# Side-chain swaps in a minibinder against an actinomycete isomerase-domain protein

The target was a mycothiol-dependent maleylpyruvate isomerase metal-binding domain-containing protein from Actinomycetota, or possibly one domain of it. Its site combined helices, short strands and loops, with hydrophobic patches lying among acidic side chains.

Target sequence: MDLLNGYRASLAEFTDRVAQVRPQQWSSPTPCPEWDVRTLVNHLVGEDRWTVPLFAGATVDDVGDRFAGDLLGADPVTAAADAAREAEAAVTAAGAMDRVVHLSFGDTAASEYAYQLTADHLIHAWDLAVALGVDPALDQQAVKVVADWFDVEENEYRGAGVIGPRIVLPDGADAQDRLLAAFGRDPGWAPD

Starting minibinder, 63 residues: MSERIKELRRKINNLPGSPFYYGRPMADILSLDDDDAIEAGLEEFLERIEDFYKRKAERFRKQ

All structures and effects on binding described here were computed by a predictive model, and none was measured. Each variant was compared with its parent, the best design up to that point. Target residues are always labelled as such, and all others belong to the binder.

## Tyr21Phe, Ala27Arg, Glu50Asp and Arg59His

This variant ranked far lower than the starting design. In the parent, Tyr21 and Ala27 of helix 2 lay against the target's Cys32–Trp35 loop, while in helix 3 Glu50 touched target Phe105 and Arg59 paired with target Glu156. The variant could not be placed reliably, so its contacts offered no explanation.

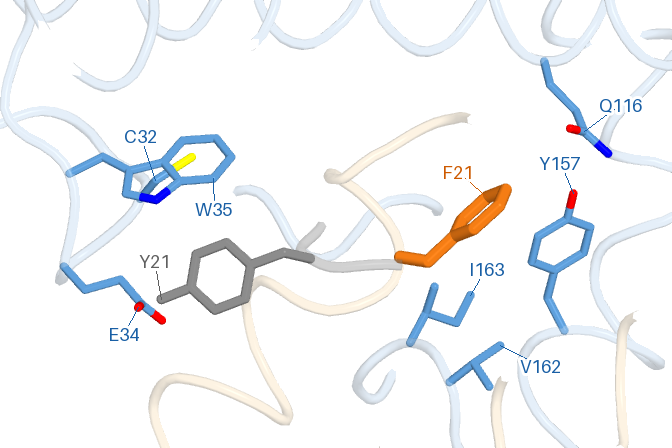
Tyr21Phe laid onto the parent's pose near target Cys32, Glu34 and Trp35, with the old side chain gray, the new one orange and target residues blue. Dashes in these pictures mark polar contacts in a single prediction; the text goes by what most predictions agree on, which may be fewer bonds.

## Pro25Leu and Arg59Lys

Predicted affinity hardly moved with Pro25Leu and Arg59Lys, and the parent stayed. In helix 2, leucine kept proline's contacts with target Ile163 and Gly164 and also reached target Val162. Lysine preserved the positive charge and the salt bridge to target Glu156.

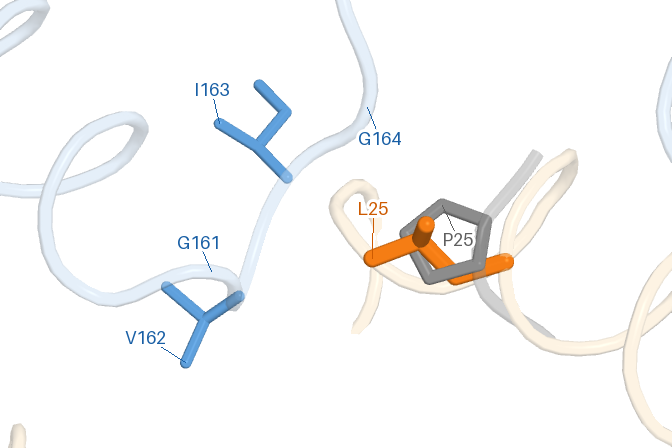
Pro25Leu beside target Val162, Ile163 and Gly164.

## Pro25Ile and Phe60Lys

With Pro25Ile and Phe60Lys, the design was predicted to bind worse. Isoleucine reached the same residues as leucine had. Phe60 in helix 3 had covered target Val100, Asp107, Thr108 and Ala109, whereas lysine paired with target Glu153, and Pro16 also lost target Trp50. The new salt bridge probably could not replace aromatic packing on the strands.

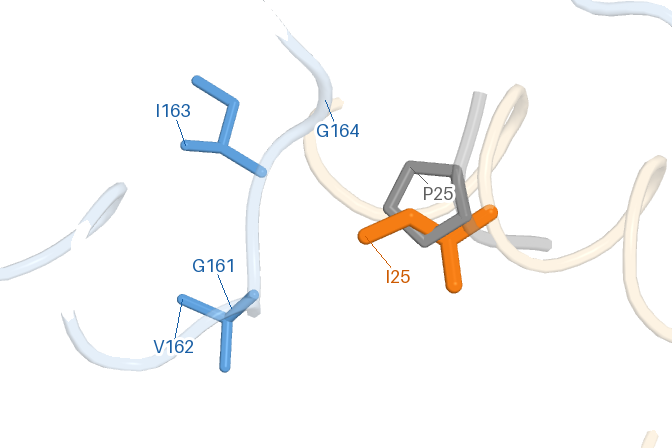
Pro25Ile beside the target's Gly161–Gly164 loop.

## Arg48Trp and Lys54Leu

The modelled interface deteriorated sharply when Arg48Trp and Lys54Leu replaced two charges in helix 3. Arg48 had hydrogen-bonded to the backbone of target Gly161, and Lys54 had rested against target Phe105. Losing that hydrogen bond may have mattered, but no dependable complex emerged to show it.

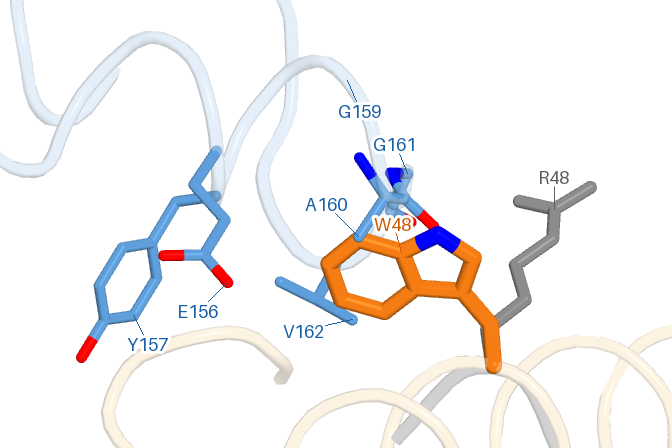
Arg48Trp superimposed on the parent's pose, near target Ala160, Gly161 and Val162.

## Arg9Phe and Pro16Ala

Together, Arg9Phe and Pro16Ala were expected to reduce affinity. In helix 1, phenylalanine still touched target Glu34 but could not form arginine's salt bridge. In the following loop, alanine gave up proline's packing against target Trp50 and Leu54. The Gly17 backbone also lost its hydrogen bond to target Glu47, suggesting that the rigid proline had helped position the loop.

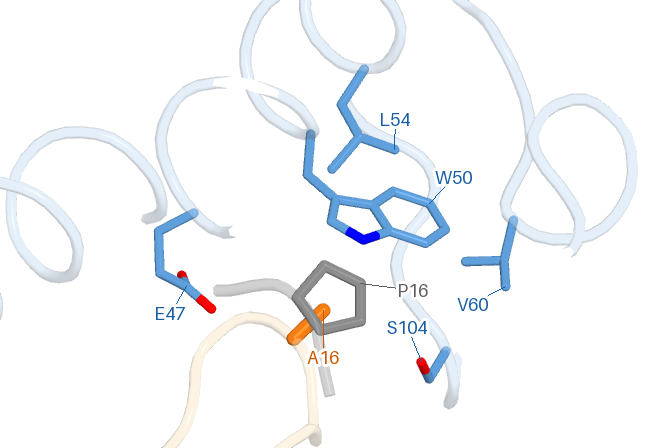
Pro16Ala with target Glu47, Trp50 and Leu54.

## Arg9Met, Gly17Arg, Phe45Glu and Glu50Lys

Predicted affinity decreased steeply with these swaps, and the binder's placement became uncertain. They removed the charge facing target Glu34, added bulk where the loop met target Glu47, put an acid where Phe45 had touched target Val162, and reversed a charge beside target Phe105. Any of these could have contributed.

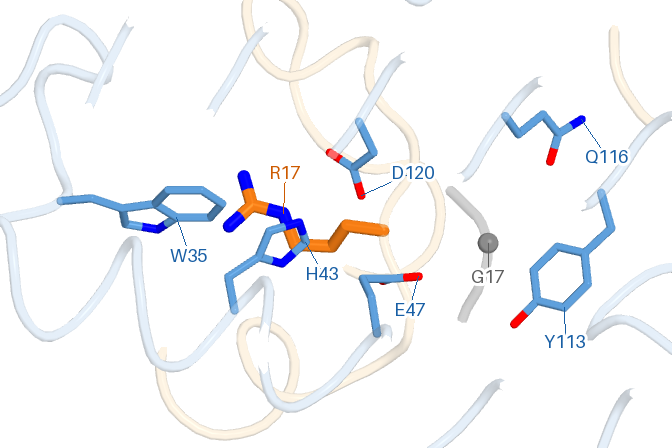
Gly17Arg laid onto the parent's pose, among target His43, Glu47 and Tyr113.

## Pro19Asn, Gly23Glu, Pro25Leu and Tyr53Gln

This combination was predicted to bind better and became the parent. In helix 2, Asn19 exchanged proline's contact with target Asp120 for a hydrogen bond to target His43. Glu23 reached target Cys32 and Trp35, where glycine had made no lasting contact, and Leu25 added target Val162. In helix 3, Gln53 stayed against target Phe105 and hydrogen-bonded to its backbone.

Asn13 lost target Trp35, and Phe20 left target Tyr157. Phe20 now lay against target Ala119, Asp120, His124 and Phe183, and Tyr21 against target Ile163 and Phe183, so helix 2 had apparently resettled. The new amides plausibly helped by finding polar partners, although no swap was isolated.

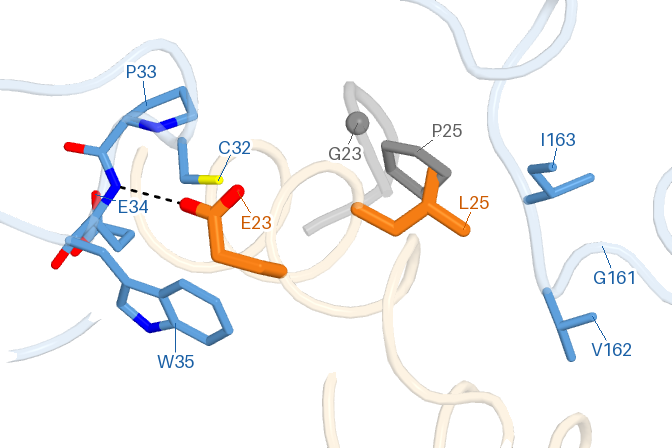
Pro25Leu and Gly23Glu with target Cys32, Trp35, Val162 and Ile163.

## Leu15Val, Leu25Ile, Arg48Pro and Ala57Val

Against the new parent, this variant ranked far lower, and it had no trustworthy bound structure. Leu15, Leu25 and Ala57 had touched target Phe105, Val162–Gly164 and Gly106, respectively. Proline at 48 could not make arginine's hydrogen bond to target Gly161 and may have distorted helix 3.

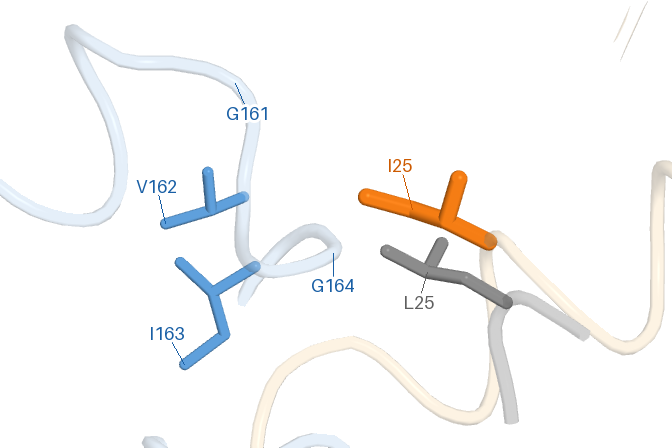
Leu25Ile beside target Val162, Ile163 and Gly164.

## Ile49Thr and Glu50Gln

Ile49Thr and Glu50Gln, both in helix 3, decreased predicted affinity. Ile49 had only grazed target Phe105 and Val162, and threonine still brushed the latter, while Gln50 stayed on target Phe105. Farther away, Gly17 lost its bond to target Glu47 and Tyr22 left target Val162, which the small local changes did not readily explain.

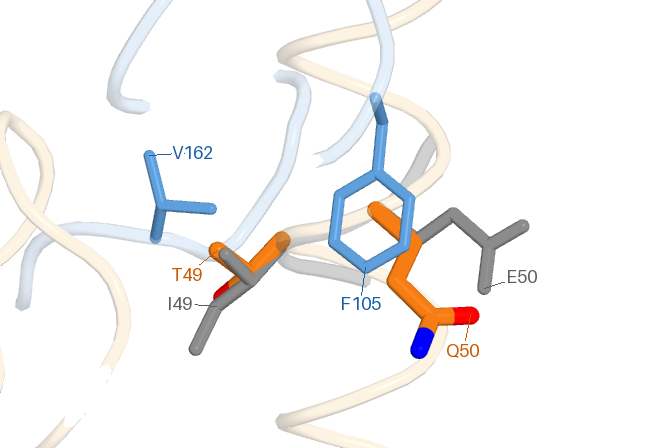
Ile49Thr and Glu50Gln with target Phe105 and Val162.

## Glu23Gln, Arg24Gly, Lys56Arg and Phe60Val

The modelled interface deteriorated with this set. Gln23 kept target Trp35 but lost target Cys32, and glycine removed Arg24's hydrogen bonds to the backbone of target Pro31 and Gly184. The smaller Val60 covered only target Thr108 and Ala109. Arg56 retained the salt bridges to target Glu112, Glu153 and Glu156, and Gly17 gained a hydrogen bond to target Tyr113, but the losses apparently weighed more.

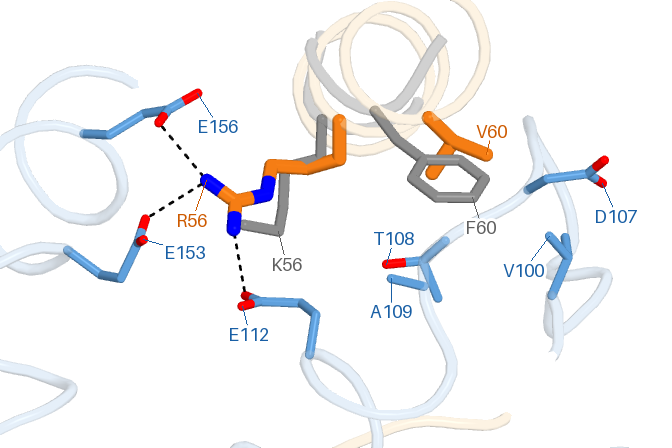
Lys56Arg and Phe60Val with target Val100, Thr108, Ala109, Glu112, Glu153 and Glu156.

## Phe20Leu, Glu23Lys, Gln53Tyr and Lys56Asn

These swaps were expected to reduce affinity greatly. Leu20 stayed in much the same pocket, and Lys23 shifted to target Pro31, Pro33 and Arg185. Tyr53 lacked glutamine's hydrogen bond to target Phe105, and neutral Asn56 gave up lysine's salt bridges. Arg59 also parted from target Glu156, and Phe60 from target Val100 and Asp107, pointing to a loosened helix 3.

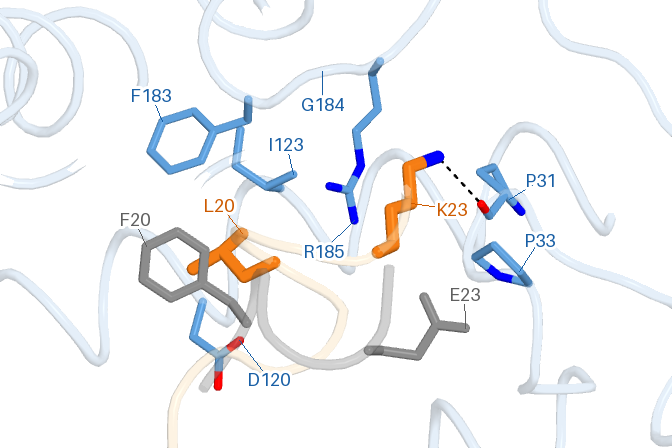
Phe20Leu and Glu23Lys with target Pro31, Asp120, Ile123, Phe183 and Arg185.

## Glu23Ala and Phe45Leu

The variant carrying Glu23Ala and Phe45Leu ranked lower. Alanine fell short of target Cys32 and Trp35, and Leu45 in helix 3 lost phenylalanine's faint contact with target Gly161 and Val162. Tyr22 also left target Val162. Extra packing by Asn19 and Phe20 seemingly did not compensate for the smaller side chains.

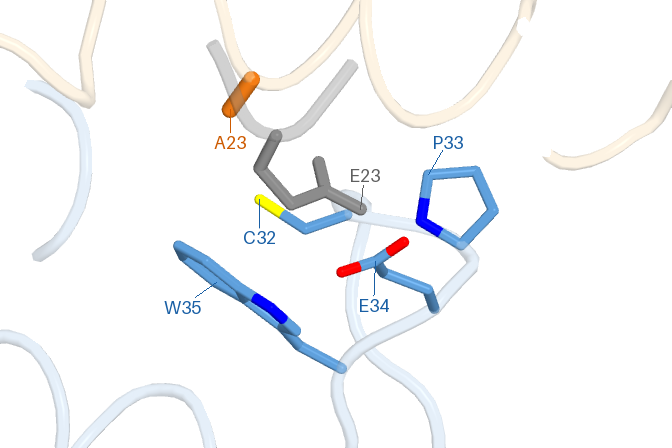
Glu23Ala beside the target's Cys32–Trp35 loop.

## Gly17His, Asn19Leu, Tyr21Leu and Leu25Met

Here the design was predicted to bind worse. His17 lost the backbone hydrogen bond to target Glu47. Leu19, unable to bond to target His43 as asparagine had, took over Phe20's contacts with target Ala119, Asp120 and Phe183, perhaps competing for that pocket. Leu21 kept tyrosine's partners, while Met25 held only target Ile163.

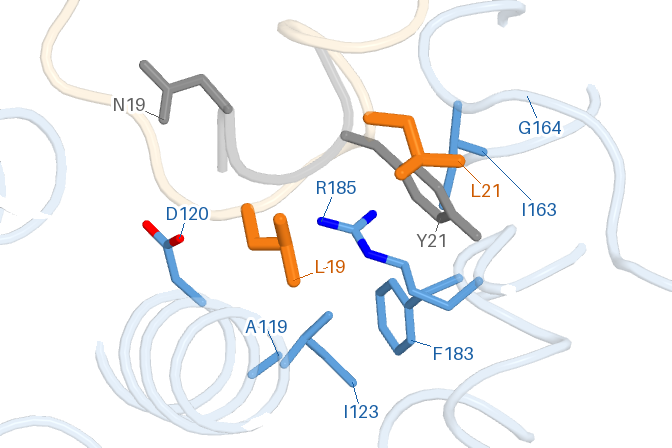
Tyr21Leu and Asn19Leu with target Ala119, Asp120, Ile163 and Phe183.

## Gln53Leu and Lys56Ile

A large decrease in predicted affinity followed Gln53Leu and Lys56Ile. Leucine still lay against target Phe105 but could not hydrogen-bond to it, and isoleucine merely skimmed the target glutamates that lysine had bridged. Pro16 also slipped from target Trp50 and Leu54. As with Gln53Tyr and Lys56Asn, polar contacts at both positions vanished together, so their shares could not be separated.

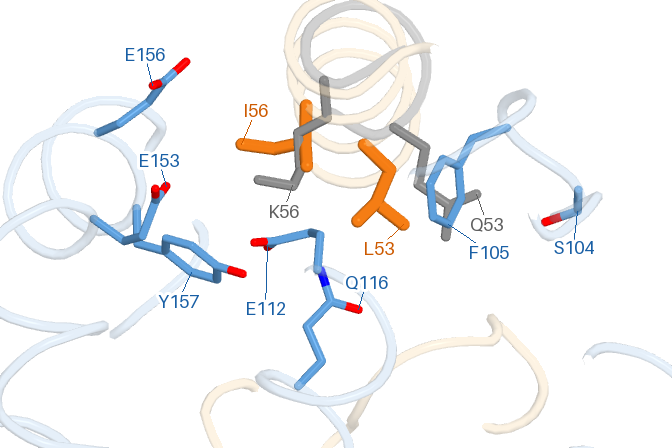
Lys56Ile and Gln53Leu with target Phe105, Glu112, Glu153 and Glu156.

## Leu15Asn and Glu50Leu

With Leu15Asn and Glu50Leu, the modelled interface deteriorated severely. In the loop, polar Asn15 left target Phe105 and only brushed target Ser104. Leu50 kept contact with that ring, but Gln53 no longer packed against it, and Gly17 lost its bond to target Glu47. The ring probably needed hydrophobic cover from the loop.

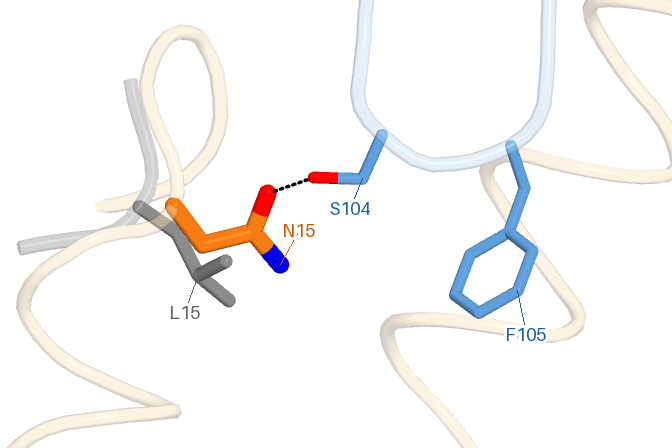
Leu15Asn beside target Ser104 and Phe105.

## Tyr21Trp, Leu25Phe, Phe45Leu and Phe52Pro

This variant ranked far lower and yielded no credible binding geometry. Phe52 had rested on target Glu156, Tyr157, Ala160 and Val162, and proline would both remove its aromatic surface and strain helix 3. Larger side chains at 21 and 25 might also have crowded target Ile163.

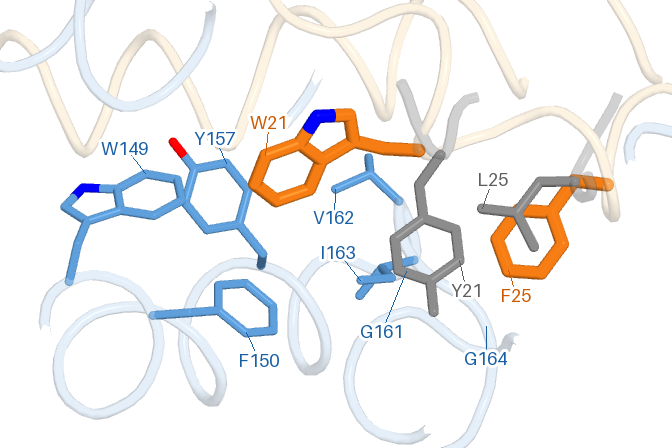
Tyr21Trp and Leu25Phe with target Trp149, Tyr157, Val162 and Ile163.

## Phe20Ile and Tyr21Phe

Phe20Ile and Tyr21Phe were expected to enhance affinity, and both were carried forward. Ile20 kept phenylalanine's partners and added target Ile123. Phe21 retained target Ile163 and Phe183 and gained target Trp149, Phe150 and Tyr157, an aromatic pocket that plausibly suited a ring without a hydroxyl. Asn19 gained packing against target His43, while Glu23 lost target Trp35. Tyr21Phe had earlier appeared in a much lower-ranked variant, but with different companions and a parent whose Tyr21 faced another patch.

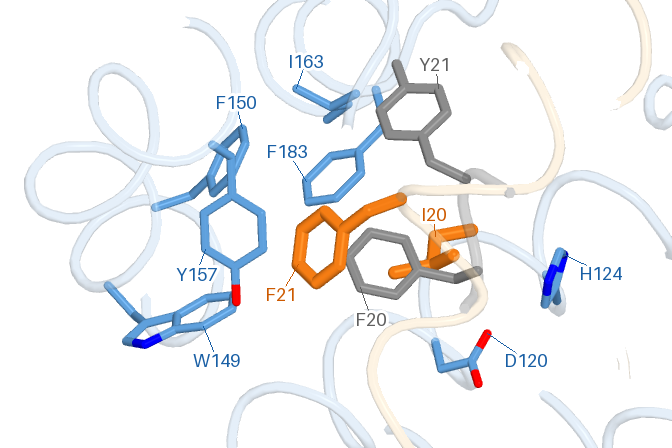
Tyr21Phe and Phe20Ile with target His124, Trp149, Phe150, Tyr157 and Phe183.

## Arg9Lys and Arg59Lys

Arg9Lys and Arg59Lys left predicted affinity about level and were not kept. Lys59 again preserved the salt bridge to target Glu156. Lys9 scarcely reached target Glu34, suggesting that arginine's bridge there was dispensable in this setting. Glu23 regained target Trp35, and Ile20 lost target Ala119.

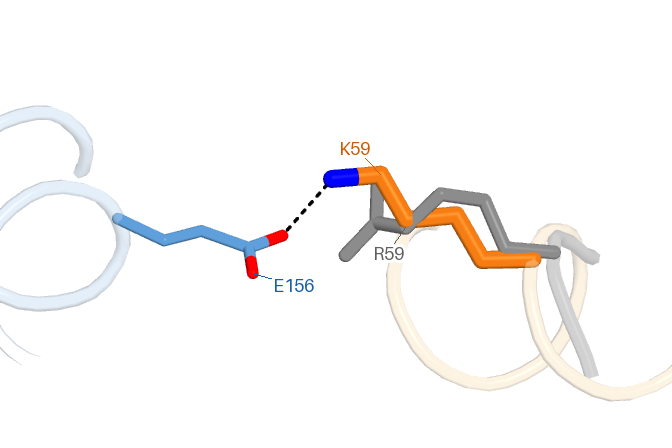
Arg59Lys beside target Glu156.

## What this target wants from a binder

The best design overall was the Phe20Ile and Tyr21Phe variant, which inherited Pro19Asn, Gly23Glu, Pro25Leu and Tyr53Gln. It ranked higher than the start, and its interface was predicted with confidence.

Final sequence: MSERIKELRRKINNLPGSNIFYERLMADILSLDDDDAIEAGLEEFLERIEDFQKRKAERFRKQ

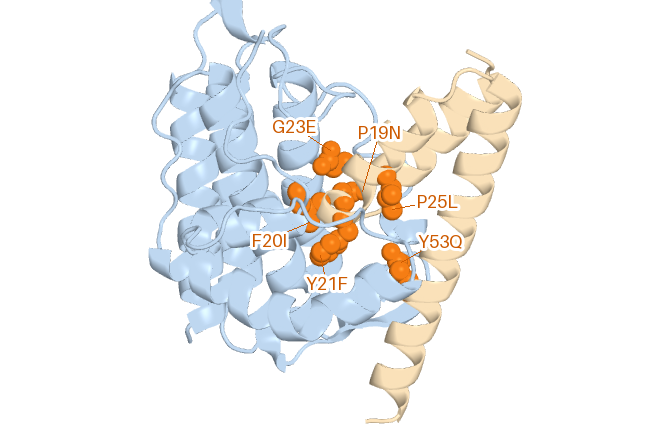
The final complex, with the target pale blue, the binder pale orange and side chains that differ from the start as orange spheres.

Because swaps always came in groups, individual preferences remained inferences. The predictions favored a hydrophobic centre on helix 2, with isoleucine at 20 against target Ile123 and Phe183, and phenylalanine at 21 in the aromatic pocket. Around it, they favored Asn19 by target His43, and Glu23 and Arg24 reaching the target's Pro31–Cys32 segment. The preferred loop kept Leu15 on target Phe105, Pro16 on target Trp50 and Leu54, and Gly17 bonded to target Glu47.

On helix 3, they favored aromatic rings at 52 and 60, Arg48 by target Gly161, glutamine at 53 beside target Phe105, and a positive charge at 56 among target Glu112, Glu153 and Glu156. Either arginine or lysine served at 59. They argued against neutralizing 56, shrinking 23, 24 or 60, disturbing the 15–17 loop, or putting proline into helix 3.